The target is the signal recognition particle 19 kDa protein from a Thermoplasmatota archaeon.

Target sequence: MVRKERKTWIIYPEYFDKSKSRSEGRRVPTELSVSSPKLKEIGAILDSLDIPNRLEKYQHHPASWYEGNGRVFIPKQKGSKQEILKIIAEKLKERKKEQ

Starting nanobody, numbered sequentially: QVQLVESGGGLVQPGGSLRLSCAASGSDVGFGIMGWYRQAPGKQRELVAHISSHGVIKYADSVKGRFTISRDNAKNTVYLQMNSLKPEDTAVYYCNERQVVPDPYGYYGGYVEDSWGQGTQVTVSS

In silico complex, binder last:
């Protein structure tokens, strides 16, 4: 068995959280951030973009500042991880305004 | 690692209805996007409908309002209710499941797997 094409990115809700500093996990500018981003919202956005994704709602690992908020795995997309994070952030903001 | 078993195809007259079923078994069932694609002779395989593990549904424009996709996560089964069938719906219908399979530790990456059923023929004709 060969795992040569198994390259994914891990995305955490904290990446998009307006209340977090960059040292606390935020990865997009504050103006692209939202209050209380939810894992399910990120999953729904990825589905709407036709990006396969796997949600892990509970993660019991030593990375304590990510504990309890879950994470999502996606295949690496064309371009950089930062580019997809910005797209997700923009969609999160749109969802918050429309919902 | 996921096996898909389709049923429900057949011959039906225009305006009729059929219900396709796709049962998934194996390891890691229930985590992926499941759905239906179809391929008519001489044409490319096209999406009909899919439904994510989170309940997000997408339909091809040609079937909106006539077809309904649903999933029963307890049975790992996806259904396609096809109403108001037209001759242009004639095709082999394939069940698909696509999922991200993470590395057991989550630090080294993972991979995408596609699983396909064998297909079931749907024929709409007088």
């Amino acid at each position: 068995m060969v795992r040569k094409e198994r390259k994914t990115w891990i995305i955490y809700p904290e990446y998009f959280d307006k209340s977090k500093s960059r040292s606390e996990g935020r990865r997009v500018p504050t103006e692209l951030s939202v209050s209380s981003p939810k894992l399910k919202e990120i999953g729904a956005i990825l589905d709407s973009l036709d990006i396969p994704n796997r949600l892990e709602k509970y993660q019991h690992h030593p990375a304590s500042w990510y504990e309890g908020n879950g994470r999502v795995f996606i295949p690496k997309q064309k371009g950089s991880k930062q580019e997809i994070l910005k797209i997700i952030a923009e969609k999160l903001k749109e969802r918050k305004k429309e919902q | 690692q996921v096996q898909l078993v389709e049923s429900g195809g057949g011959l039906v007259q225009p305006g009729g209805s059929l219900r396709l079923s796709c049962a998934a078994s194996g390891s890691d069932v229930g985590f992926g996007i499941m759905g239906w694609y179809r391929q008519a002779p001489g044409k490319q395989r096209e999406l009909v409908a899919h439904i994510s593990s989170h309940g997000v549904i997408k339909y091809a424009d040609s079937v909106k309002g006539r077809f309904t996709i649903s999933r029963d996560n307890a049975k790992n089964t996806v259904y396609l209710q096809m109403n108001s069938l037209k001759p242009e719906d004639t095709a082999v219908y394939y069940c698909n499941e696509r999922q991200v399979v993470p590395d057991p530790y989550g630090y080294y990456g993972g991979y995408v797997e596609d699983s396909w059923g064998q297909g079931t023929q749907v024929t709409v004709s007088s």

All structures and binding effects described here are computed, not measured.

## Variant 1: Asp28Pro and His54Arg

Binder Asp28, in CDR1, forms a salt bridge with target Arg54. Binder His54, in CDR2, rests against target Gly43 and Leu55 and hydrogen-bonds to Asp47. The call for the pair: predicted binding is up, and this becomes the template.

The pose shifts, and Pro28 makes no lasting contact. The new arginine forms a salt bridge with target Asp47 and hydrogen-bonds to Asn53 and the Gly43 backbone. Its reach and charge plausibly suit this acidic site, though this variant cannot separate the two mutations.

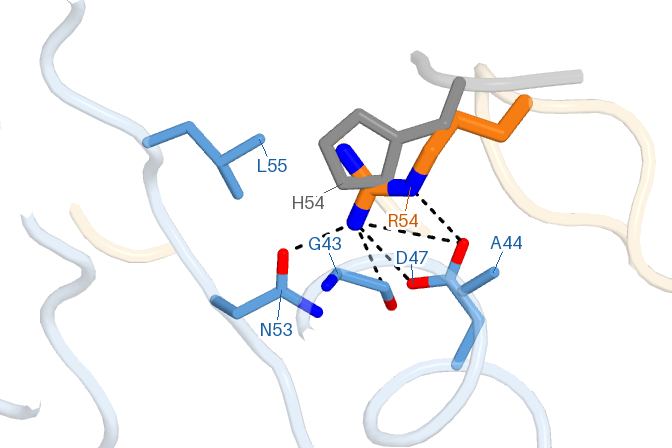
His54Arg near target Gly43, Asp47 and Asn53, with the old side chain gray, the new one orange and target residues blue. In every panel, a dashed line is a polar contact in that particular model; the text counts only contacts that most of the models share.

## Variant 2: Val112Thr

Val112, in the binder's CDR3, lies against target Pro75. The predicted affinity class for Val112Thr is unaltered, and the template stays.

Threonine keeps that contact, probably because its branched shape resembles valine's, which seems sufficient in this pose.

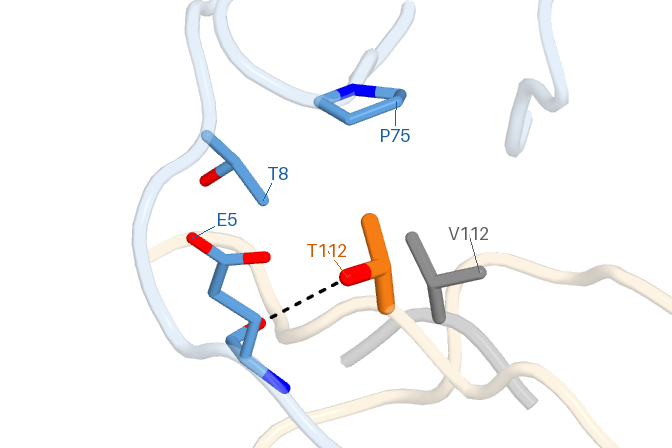
Val112Thr beside target Glu5, Thr8 and Pro75.

## Variant 3: Arg98Trp

Arg98, in CDR3, forms a salt bridge with target Asp50. Think of Arg98Trp as a predicted downgrade, so arginine stays.

No reliable pose emerges. Tryptophan cannot form the salt bridge, and this template may offer its ring nothing in return.

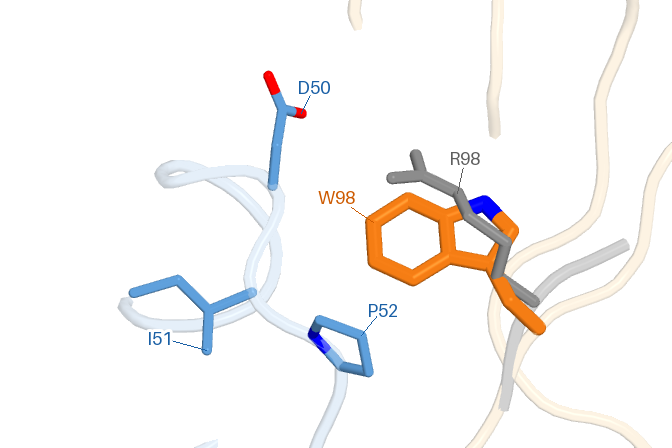
Arg98Trp near target Asp50, Ile51 and Pro52.

## Variant 4: Pro102Leu

Pro102, in CDR3, leans on target Arg54. Computationally, the binder carrying Pro102Leu binds more favorably than the template and replaces it.

Leucine touches target Glu56 and Phe73 as well as Arg54. The longer nonpolar side chain likely covers more of this strand surface, including the aromatic ring. Nearby, binder Gly110 takes over from Tyr108 in hydrogen-bonding through its backbone to target Thr8.

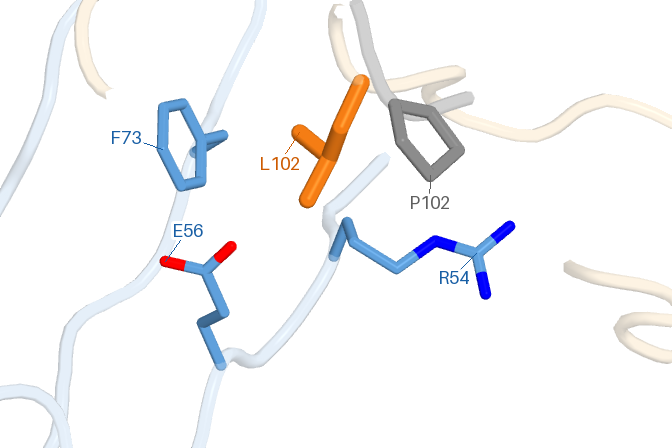
Pro102Leu with target Arg54, Glu56 and Phe73.

## Variant 5: Tyr108Glu

Tyr108, in CDR3, contacts target Arg6 and hydrogen-bonds to it through its own backbone. Here the call is that predicted binding is flat, and the template is kept.

Glutamate finds no stable partner, despite the nearby arginine. Since losing the tyrosine contacts costs nothing evident, this position is probably peripheral.

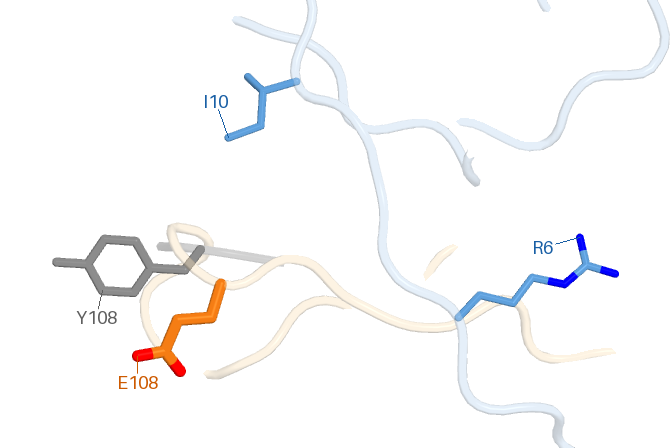
Tyr108Glu near target Arg6 and Ile10.

## Variant 6: Val100Ile and Gly110Ala

In CDR3, Val100 sits against target Pro52, Asn53 and Arg54, with a backbone hydrogen bond to Arg54. Gly110 uses its backbone to bond with target Lys7 and Thr8. The modelled affinity class for the pair is compromised, and neither mutation is kept.

Ile100 additionally reaches target Phe73 and Pro75, while Ala110 touches Phe73 but loses the Lys7 bond. Two larger side chains may crowd the same patch, but neither can be blamed individually here.

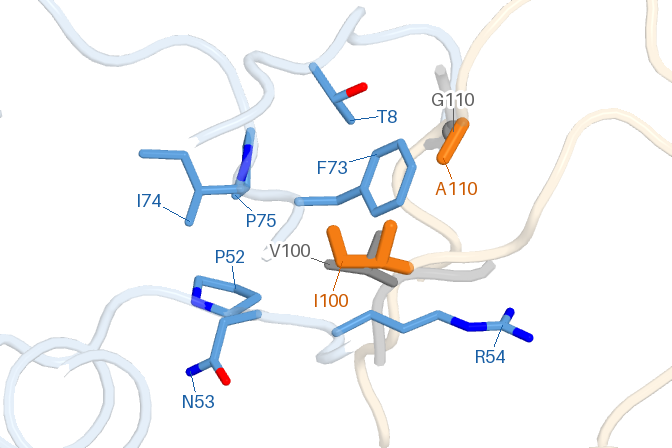
Val100Ile and Gly110Ala among target Thr8, Pro52, Arg54, Phe73 and Pro75.

## Variant 7: Val100Thr

This mutation changes only binder Val100, which rests on target Pro52, Asn53 and Arg54. Think of it as a large downgrade to predicted binding, leaving the template in place.

The complex has no dependable pose. Threonine keeps valine's approximate size but swaps a methyl for a hydroxyl, suggesting that the site needs nonpolar character as well as the right shape.

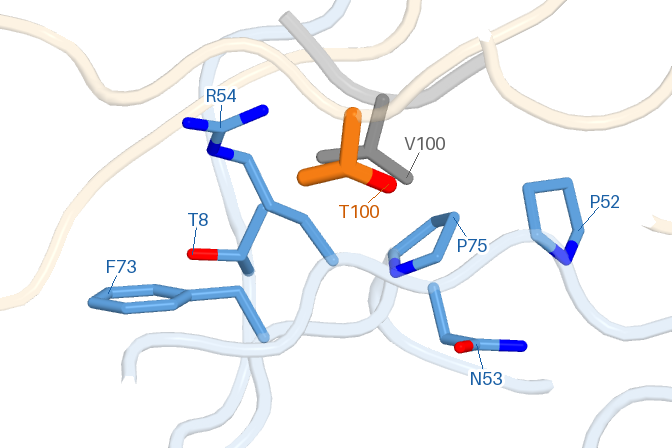
Val100Thr near target Pro52, Asn53, Arg54 and Phe73.

## Variant 8: Ser52Asp

Ser52, in CDR2, touches and hydrogen-bonds to Asp47 on the target helix. Computationally, the Ser52Asp binder fares far worse than the template and is dropped.

Its placement is uncertain. The likely cause is that a hydrogen-bond donor becomes a negative charge facing another negative charge.

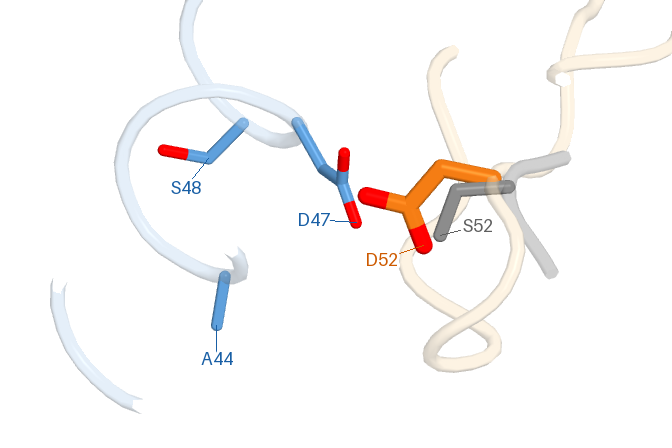
Ser52Asp, laid onto the template's pose, near target Ala44, Asp47 and Ser48.

## Variant 9: Leu102Gly and Tyr108Leu

Binder Leu102 covers target Arg54, Glu56 and Phe73, while Tyr108 contacts Arg6. The call for this pair: predicted binding is down, and the template stands.

Gly102 only grazes target Arg54, and binder Val100 loses its backbone bond to that residue. Leu108 retains the backbone bond to Arg6. Removing the leucine at 102 is the likelier cause, given that 108 tolerates glutamate, but neither mutation is tested alone.

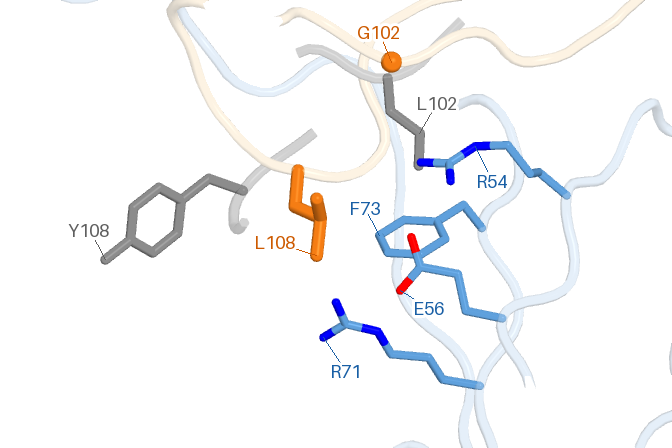
Leu102Gly and Tyr108Leu near target Arg54, Glu56, Arg71 and Phe73, with the old binder laid onto the new pose.

## Variant 10: Tyr107Trp

Tyr107, in CDR3, lies against target Gln59 and Arg71, with a backbone hydrogen bond to Arg71. The computed affinity class for Tyr107Trp is unaltered, so tyrosine stays.

Tryptophan merely brushes target Ile10, Arg71 and Phe73. That looser contact serves about equally well suggests this position contributes little.

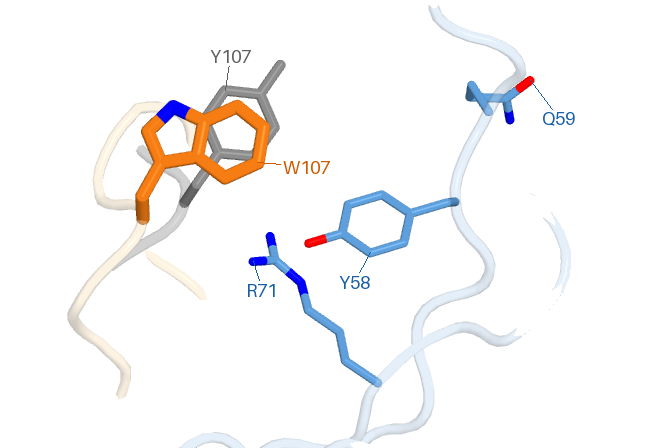
Tyr107Trp near target Tyr58, Gln59 and Arg71.

## Variant 11: Arg98Trp

In the template carrying Leu102, binder Arg98 rests on target Pro52. Think of Arg98Trp here as a large predicted downgrade, and it is not kept.

Again there is no trustworthy pose. With no steady salt bridge to lose this time, poor accommodation of the bulky ring in this template is a plausible explanation.

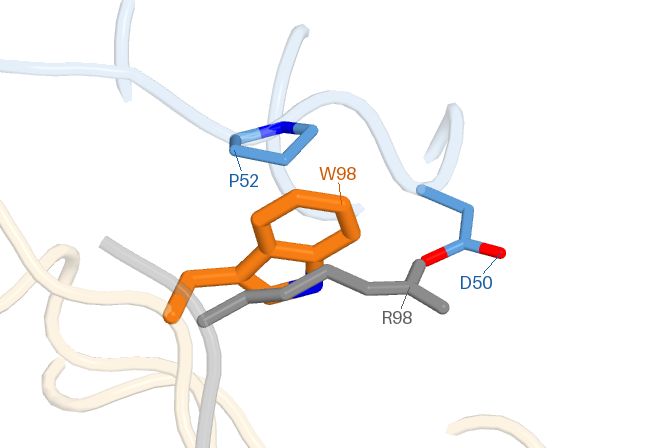
Arg98Trp, laid onto the template's pose, near target Asp50 and Pro52.

## Variant 12: Tyr111Lys

Tyr111, in CDR3, makes only glancing contact with target Thr8. Computationally, the Tyr111Lys binder compares favorably with the template and takes its place.

Lysine's contact with Thr8 is just as faint, so local contacts do not explain the gain. Binder Val29 now touches and hydrogen-bonds to target Arg54, hinting at an indirect effect.

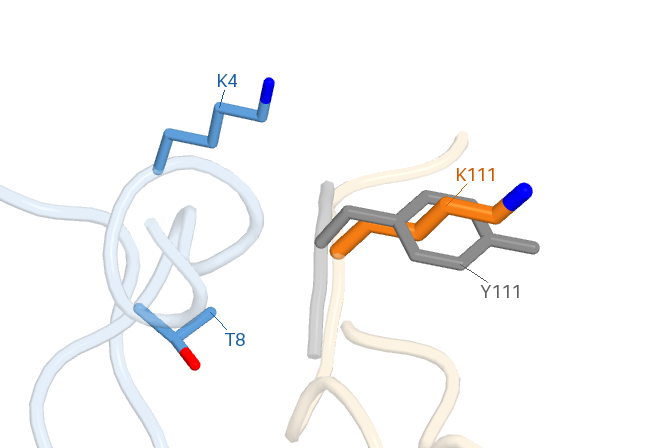
Tyr111Lys near target Lys4 and Thr8.

## Variant 13: Arg98Trp

The template now carries Lys111, and binder Arg98 still rests on target Pro52. The call for Arg98Trp here: predicted binding is up, and this becomes the template.

The pose shifts, with tryptophan contacting target Met1, Arg3 and Pro52. Binder Phe31 gains contact with target Arg54, and Ile33 with Asp50 and Pro52, while the Val29 contacts disappear. Only Lys111 distinguishes this sequence from variant 11, so it may permit an arrangement in which the broad ring engages the target's N-terminus.

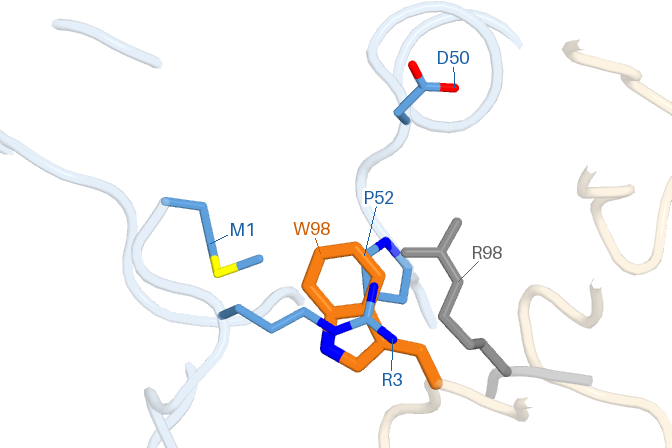
Arg98Trp with target Met1, Arg3, Asp50 and Pro52.

## Variant 14: Val112Thr

In the shifted pose, binder Val112 contacts target Arg6 and Pro75, and its backbone hydrogen-bonds to Arg6. The predicted affinity class for Val112Thr is severely compromised, and valine stays.

The pose moves again. Threonine touches target Pro52 and Pro75, but the Arg6 interactions vanish, as do the contacts gained by binder Phe31 and Ile33. Position 112 appears more tightly engaged than in variant 2, which could explain why the hydroxyl is no longer tolerated.

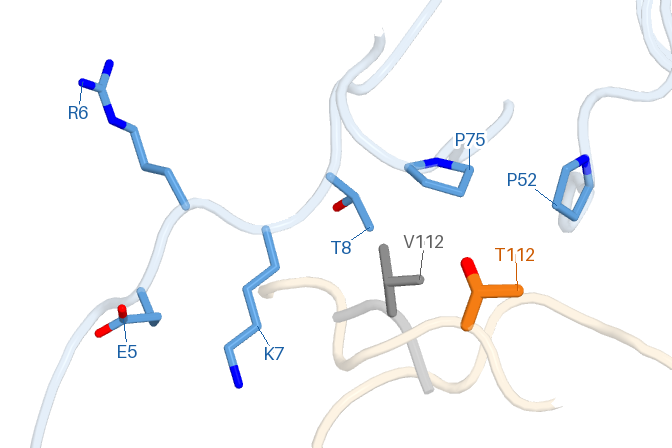
Val112Thr near target Arg6, Pro52 and Pro75.

## Variant 15: Val100Ile

Binder Val100 now nestles against target Arg54, Phe73, Ile74 and Pro75. Think of Val100Ile as a large downgrade to modelled binding, so the template holds.

No convincing pose is found. One extra carbon may overfill the site, which would also fit variant 6. Together with the threonine result, this points to narrow requirements for both size and polarity.

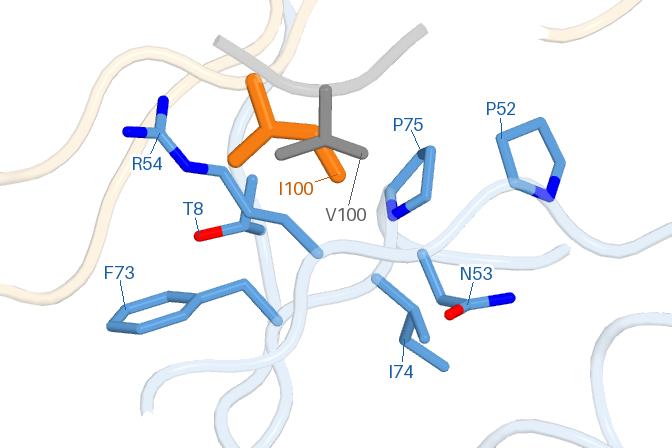
Val100Ile near target Arg54, Phe73, Ile74 and Pro75.

## Variant 16: Arg54His

Binder Arg54 forms a salt bridge with target Asp47 and hydrogen-bonds to Asn53 and the Gly43 backbone. Computationally, the binder with histidine restored binds far less favorably than the template and is discarded.

It has no well-defined pose. Shorter and mostly uncharged, histidine probably cannot maintain that network. This reversal isolates the value of arginine in the current template, while Pro28 remains untested alone.

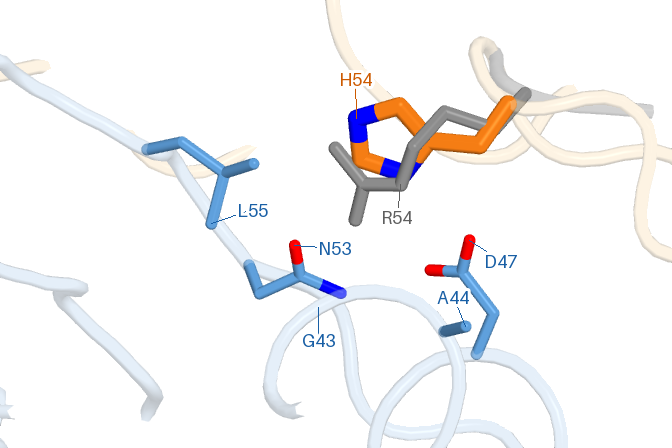
Arg54His near target Gly43, Asp47, Asn53 and Leu55.

## The resulting design

The best design is variant 13, carrying Asp28Pro, His54Arg, Arg98Trp, Pro102Leu and Tyr111Lys. It is predicted to bind far better than the starting nanobody, with a confidently modelled interface.

Final sequence: QVQLVESGGGLVQPGGSLRLSCAASGSPVGFGIMGWYRQAPGKQRELVAHISSRGVIKYADSVKGRFTISRDNAKNTVYLQMNSLKPEDTAVYYCNEWQVVLDPYGYYGGKVEDSWGQGTQVTVSS

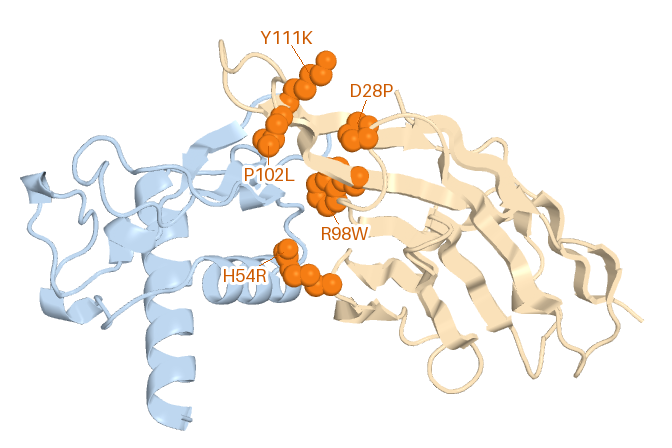
The final complex, with the target pale blue, the binder pale orange and side chains that differ from the start as orange spheres.

## What this target wants

At target Asp47 and Asp50, the predictions favor hydrogen-bond donors and positive charge. Binder Arg54 and Ser52 engage Asp47, while His50 and Lys58 engage Asp50. Histidine at 54 and aspartate at 52 are strongly disfavored.

On the target surface formed by Arg54, Glu56 and Phe73 through Pro75, they favor closely fitted nonpolar side chains: valine at binder 100, leucine at 102 and valine at 112. Avoid isoleucine or threonine at 100, and threonine at 112 in the final pose.

At the target's N-terminus, they favor binder Trp98, with binder Tyr37, Asn96 and Asp114 making polar contacts to target Arg3. Tryptophan helps only in the template carrying Lys111, so keep the two together. Binder positions 107 and 108 appear more permissive, but any mutation deserves a fresh prediction once the template changes.